Biochemist: What is the target, and where is the binder meant to sit?

Structural biologist: It is a cupin type-2 domain-containing protein, and the site spans several strands and neighbouring loops. None of these binders has been made or assayed; structures and binding effects alike are predictions.

Biochemist: The target sequence is: MQPVSLTGLSDQQITEARAASAGRTAATLHGGRDHRRKQVLLTLAAGRELADHDNPGEATLLVLRGRVQLGTAGGSAEIAEGEYLVIPAERHHLVALEDATVLLTVVAR

The starting 72-residue minibinder is: SIEEEIEDLFLDIFNIVLQVPTEEFDRLFADFFRRVRRAKRRGDLELALRTSREYLRRAERAYREYERRERQ

Structure prediction before any mutation:
């Protein structure tokens, strides 16, 4: 077994996200149909977003780098580096307030 | 259950879309989400399931083409 450097991946992902037409990149850390827990390291270039969607199951967000805003119809929250948020079940979107890397975890039912 | 299968398909598609950094995949996901949400609002879980399966096939096909281009 080998550990994965999330800071190292984030450094690479920042460069890739800035160059990508969608302004993002991601790497699956753990997942697939054999696993209920799914984890993705997602990087968004400043100003870019993931559009409205809802997550099935339970989801959390950890900000490893930068700052993001998670918005719903009822309000929004800013999450900075080192901060953690339980993602609400309702429809939401995610905006990078600066170049940002997040660890997204979803536990499927 | 049919709801669990729709949920699994959503996560599969979401994961593919996140890993392909193009606006084409953003549009594919937005269209997928809109159609499945509409079907669920109507209570038509069979349509939601069929739509989800269709979009997974589309996402997988587009992903394989994206990967092939990156190797060349």
């Amino acid at each position: 077994m080998q550990p994965v450097s999330l800071t190292g991946l984030s450094d690479q992902q920042i460069t890739e996200a800035r160059a990508a037409s969608a302004g993002r990149t991601a790497a699956t850390l753990h997942g697939g149909r054999d696993h209920r827990r799914k984890q993705v390291l997602l990087t968004l270039a400043a100003g870019r977003e993931l559009a409205d969607h809802d997550n099935p199951g339970e989801a959390t967000l950890l900000v490893l780098r930068g700052r993001v805003q998670l918005g719903t119809a009822g309000g929004s929250a800013e999450i900075a580096e080192g901060e953690y948020l339980v993602i609400p079940a309702e429809r939401h979107h995610l905006v990078a307030l600066e170049d940002a890397t997040v660890l997204l975890t979803v536990v499927a039912r | 259950s049919i709801e669990e299968e729709i949920e699994d398909l959503f996560l599969d598609i979401f994961n593919i879309v996140l890993q392909v950094p193009t606006e084409e995949f953003d549009r594919l996901f937005a269209d997928f989400f809109r159609r499945v949400r509409r079907a669920k609002r109507r209570g038509d879980l069979e349509l939601a399931l069929r739509t989800s399966r269709e979009y997974l096939r589309r996402a997988e096909r587009a992903y394989r083409e994206y990967e092939r281009r990156e190797r060349q």

Each variant is compared with its parent, the best design so far. Binder E5, in helix 1, and D26, in helix 2, form salt bridges with target R33 and R24, respectively. Does E5D with D26N lose or gain affinity?

Structural biologist: It loses a great deal of predicted affinity, and no reliable pose emerges. Shortening one acid and neutralizing the other may weaken both bridges, but their effects cannot be separated.

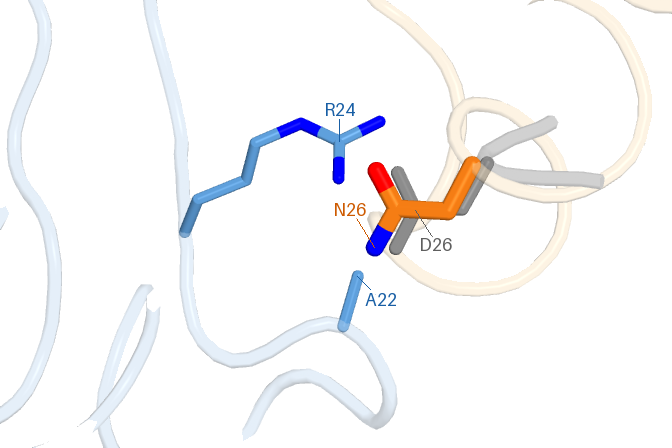
D26N overlaid on the parent's pose, with the old side chain gray, the new one orange, and target A22 and R24 blue. In every panel, a dashed line is a polar contact in that particular model; the discussion ignores those that don't recur across predictions.

Biochemist: Binder E7 rests against target P56 and pairs with R109. Is E7R better, worse or a tie?

Structural biologist: Worse, by prediction, and its placement is uncertain. The reversed charge probably repels target R109.

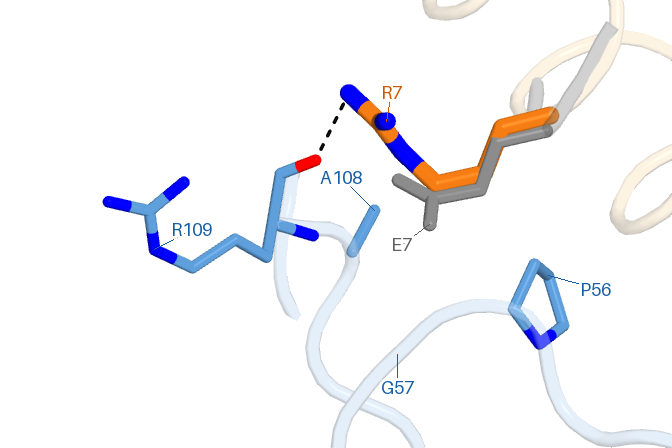
E7R with target P56, G57, A108 and R109.

Biochemist: P21, in the binder's loop, touches target A20 and shares a backbone hydrogen bond with A22. Does binding go down with P21F?

Structural biologist: Yes, predicted binding drops sharply, leaving no trustworthy pose. Proline may hold the loop in shape for that backbone pairing.

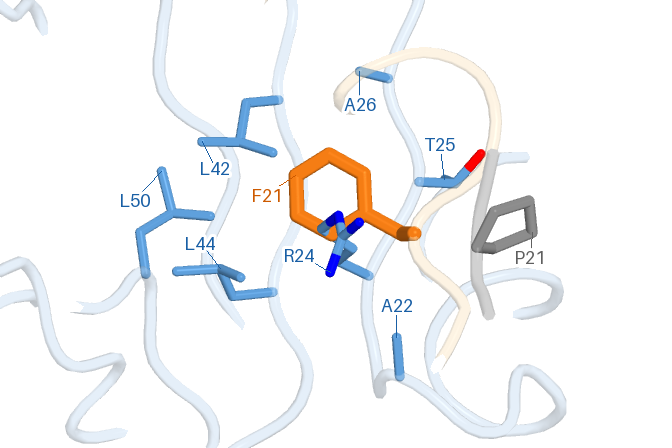
P21F overlaid on the parent's pose, with target A22, R24, T25, A26, L42, L44 and L50.

Biochemist: Binder L11 nestles among target K38, P56, V106 and A108. How does L11F change affinity?

Structural biologist: Predicted affinity holds about steady, so the parent stays. Phenylalanine meets the same residues, suggesting this patch accepts either hydrophobic side chain.

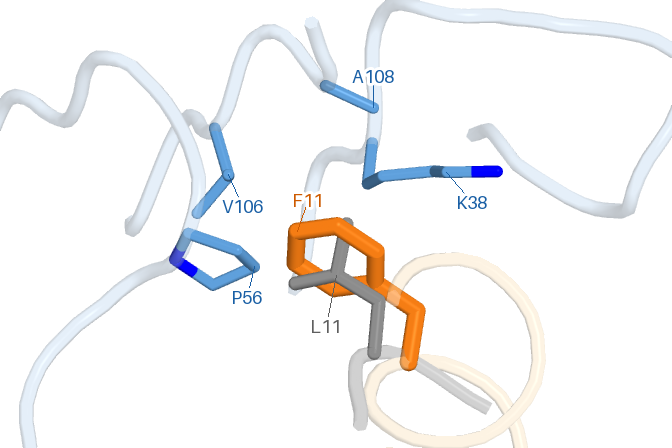
L11F with target K38, P56, V106 and A108.

Biochemist: F33, in binder helix 2, lies against target H53, D54 and R91. Does F33Q hurt binding?

Structural biologist: No, it is predicted to help, and this becomes the parent. Glutamine still touches target H53 and hydrogen-bonds to R91, probably suiting this polar patch better.

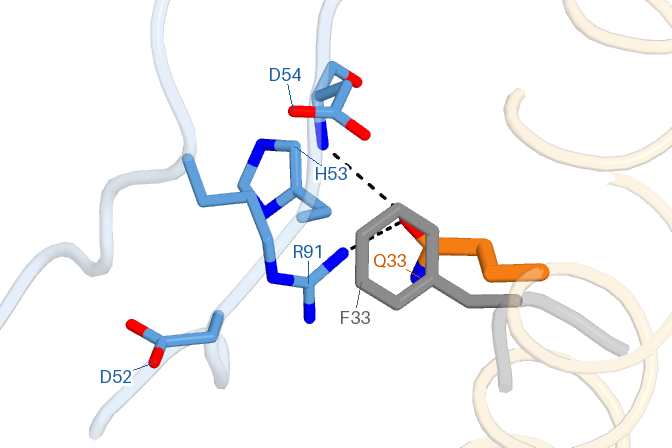
F33Q with target D52, H53, D54 and R91.

Biochemist: Binder F10 now contacts target D54 and P56, while binder Q33 engages target H53 and R91. Does F10K with Q33R gain or lose affinity?

Structural biologist: It loses predicted affinity. The lysine pairs with target D54, and the arginine bonds to target D52's backbone but sits near positive R91. Repulsion or lost aromatic packing could be responsible.

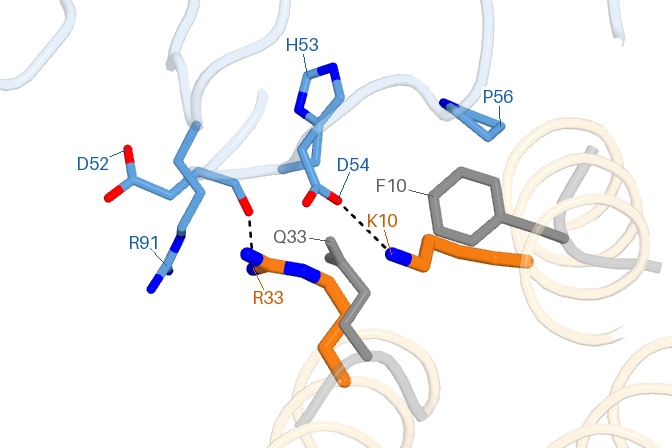
Q33R and F10K with target D52, H53, D54, P56 and R91.

Biochemist: Binder Q19, late in helix 1, touches target A26 and hydrogen-bonds to T28. Is Q19H better, worse or tied?

Structural biologist: A predicted tie, so it is not kept. Histidine adds contact with target A27 and a bond to T28's backbone, perhaps offset by binder E7 losing its salt bridge.

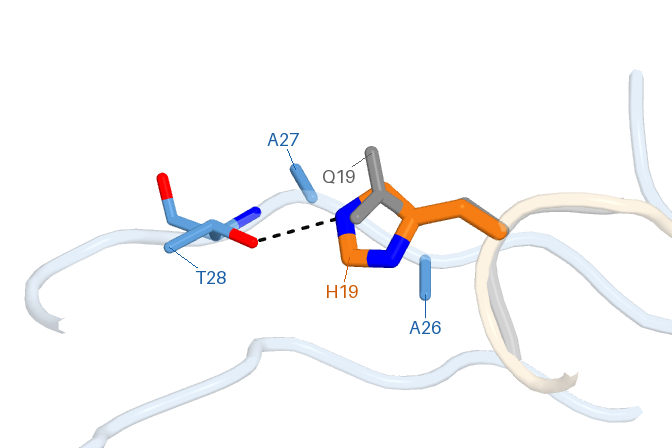
Q19H with target A26, A27 and T28.

Biochemist: Binder loop residue T22 only grazes target S21, A22 and R24. Does T22Q lower binding?

Structural biologist: Yes, computed binding goes down. Glutamine reaches target E49, L50 and A51, but helix 1 loses contacts with target R33 and R109, possibly because the binder shifts.

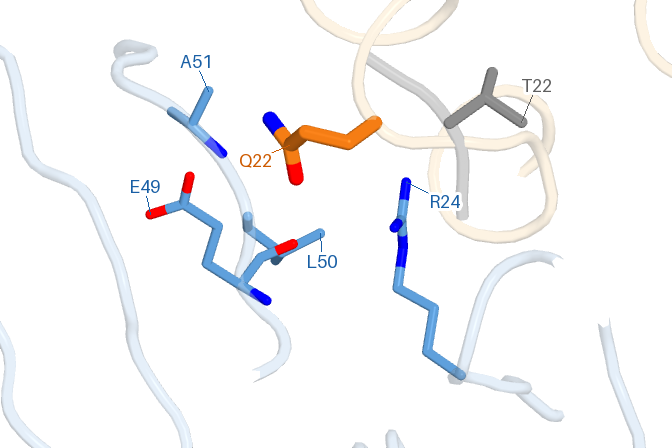
T22Q with the parent overlaid on the new pose, beside target R24, E49, L50 and A51.

Biochemist: Back to binder F10, against target D54 and P56. What does F10Y do to affinity?

Structural biologist: Predicted affinity rises, and the mutation is carried forward. Tyrosine preserves that packing and adds a hydrogen bond to target D54's backbone, the likely source of the gain.

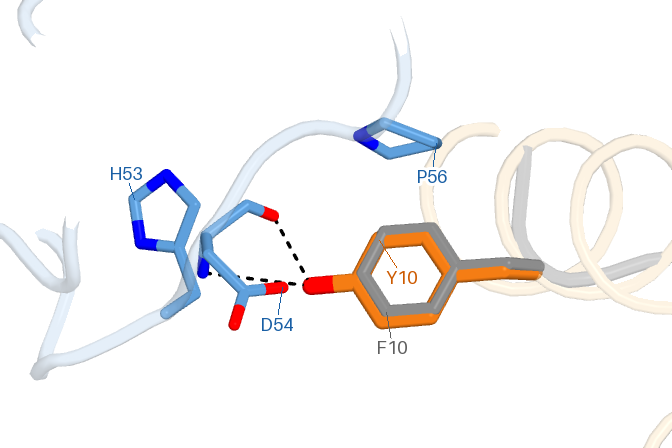
F10Y with target H53, D54 and P56.

Biochemist: R37, in binder helix 2, touches target R91 despite their like charges. Is R37W harmful?

Structural biologist: Yes, it hurts predicted binding. Tryptophan finds no stable contact, and binder Q33 loses a bond it makes in the parent to target D52's backbone. Arginine's packing may outweigh the repulsion.

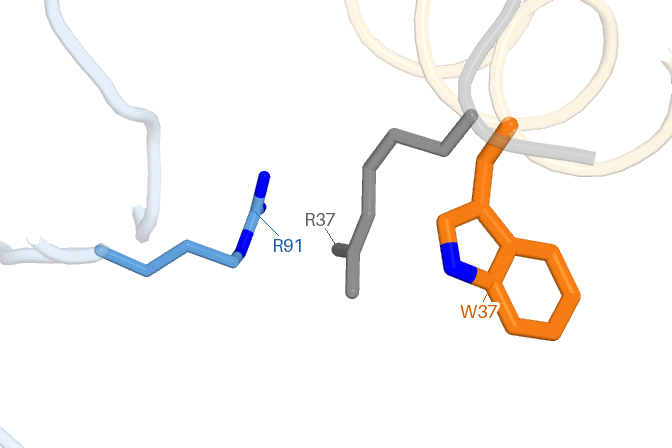
R37W with target R91.

Biochemist: Binder D12 forms a salt bridge with target R33, and binder Q19 meets target A26 and T28. Does D12M with Q19W lose or gain affinity?

Structural biologist: It loses heavily in the prediction, with no dependable pose. The missing charge, tryptophan's bulk or both could explain it.

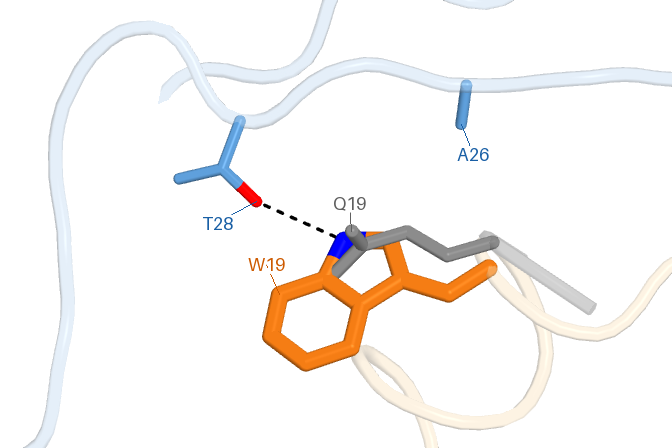
Q19W with target A26 and T28.

Biochemist: Binder L18 leans on target L50. How would you rate L18W: better, worse or tied?

Structural biologist: Far worse, as modelled. Tryptophan still touches target L50, but binder E5, E7 and D8 lose contacts. The large ring may displace helix 1.

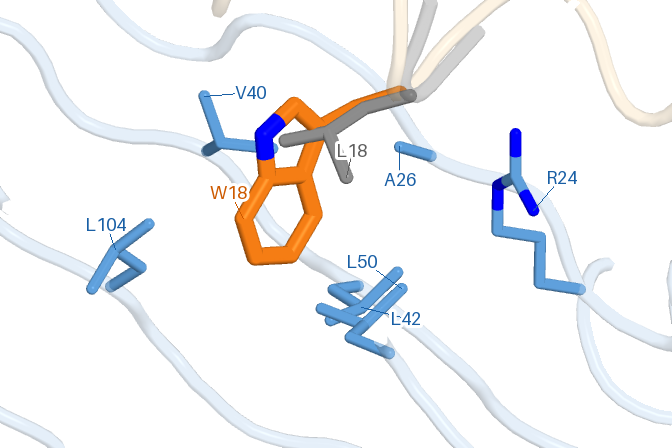
L18W with target R24, A26, V40, L42, L50 and L104.

Biochemist: Binder V17 hydrogen-bonds through its backbone to target R24. Does binding fall with V17L?

Structural biologist: Yes, predicted binding falls steeply. That bond disappears and leucine only brushes target R24, suggesting that its different shape disturbs the end of helix 1.

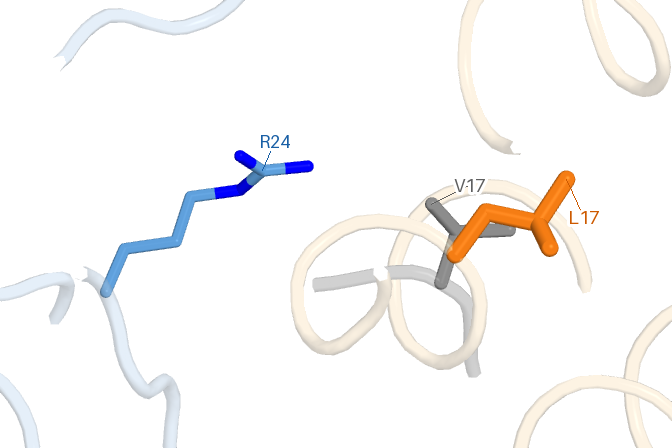
V17L with target R24.

Biochemist: Binder E4 scarcely reaches target R109, whereas binder Q33 bonds to target D52 and R91 and touches H53. How does affinity respond to E4D with Q33I?

Structural biologist: Predicted affinity falls. Aspartate makes no lasting contact, and isoleucine keeps only target H53. The lost hydrogen bonds are a plausible cause, though neither mutation is isolated.

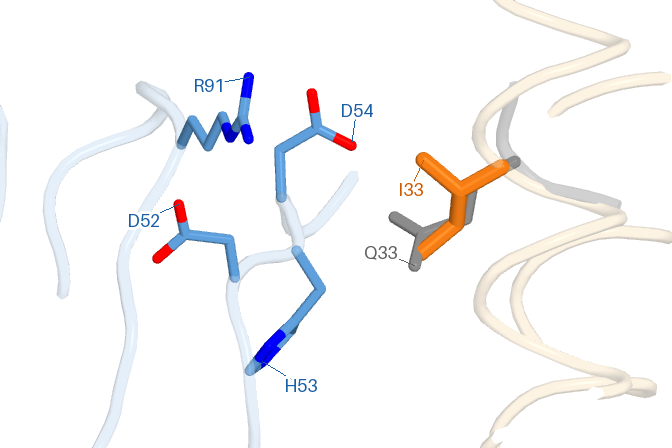
Q33I with target D52, H53, D54 and R91.

Biochemist: Binder N15 and Q19 both hydrogen-bond to target T28, and the glutamine also touches target A26. Does N15L with Q19H hurt?

Structural biologist: No, it helps predicted binding, and both mutations enter the parent. Leucine lies against target K38, while histidine contacts target A26, A27 and V40 and bonds to T28's side chain and backbone. Binder F14 and L18 also gain hydrophobic contacts. Since Q19H alone ties in an earlier parent, the benefit probably comes from leucine or the combination.

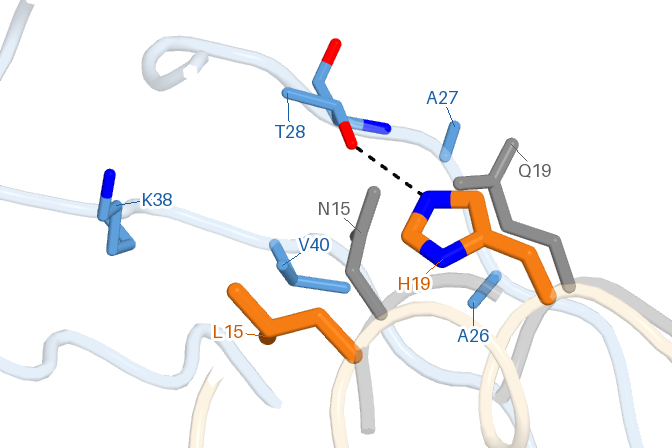
Q19H and N15L with target A26, A27, T28, K38 and V40.

Biochemist: F25, in binder helix 2, has no consistent target contact. Does F25A gain or lose affinity?

Structural biologist: It gains predicted affinity and is kept. Alanine has no consistent contact either, so the contacts do not explain this.

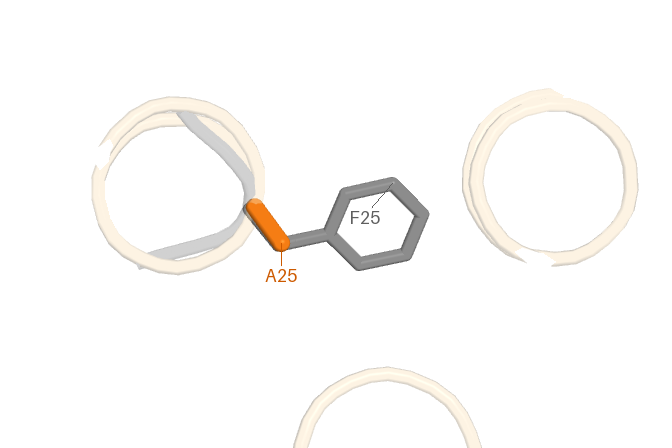
F25A, with no target residue close enough to draw.

Biochemist: Which design is best overall?

Structural biologist: The one carrying F10Y, N15L, Q19H, F25A and F33Q. It is predicted to bind far better than the start, with a confidently modelled interface.

Its sequence is: SIEEEIEDLYLDIFLIVLHVPTEEADRLFADFQRRVRRAKRRGDLELALRTSREYLRRAERAYREYERRERQ

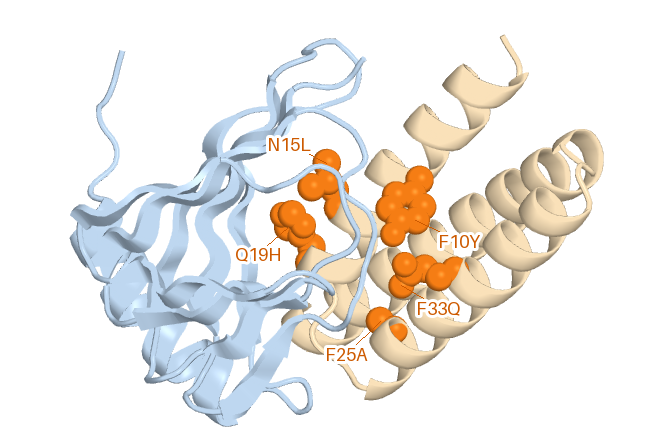
The final complex, with the target pale blue, the binder pale orange and side chains that differ from the start as orange spheres.

Biochemist: What does this target want from a binder?

Structural biologist: The predictions favor a hydrophobic face on helix 1. Binder L11, F14, L15 and L18 cover target K38, L42, L50, L104 and V106, with phenylalanine also tolerated at position 11. Around that face, they favor side chains that both pack and hydrogen-bond: binder Y10 at target D54, binder H19 (alongside L15) at target T28, and binder Q33 at target D52, H53 and R91.

They also favor keeping binder E7 and D26 acidic, opposite target R109 and R24, and retaining binder V17 and P21, whose backbones bond to the target. Elsewhere on the binder, they prefer alanine at 25 and threonine at 22. They argue against a positive charge at 7, leucine at 17, phenylalanine at 21, and tryptophan at 18 or 37.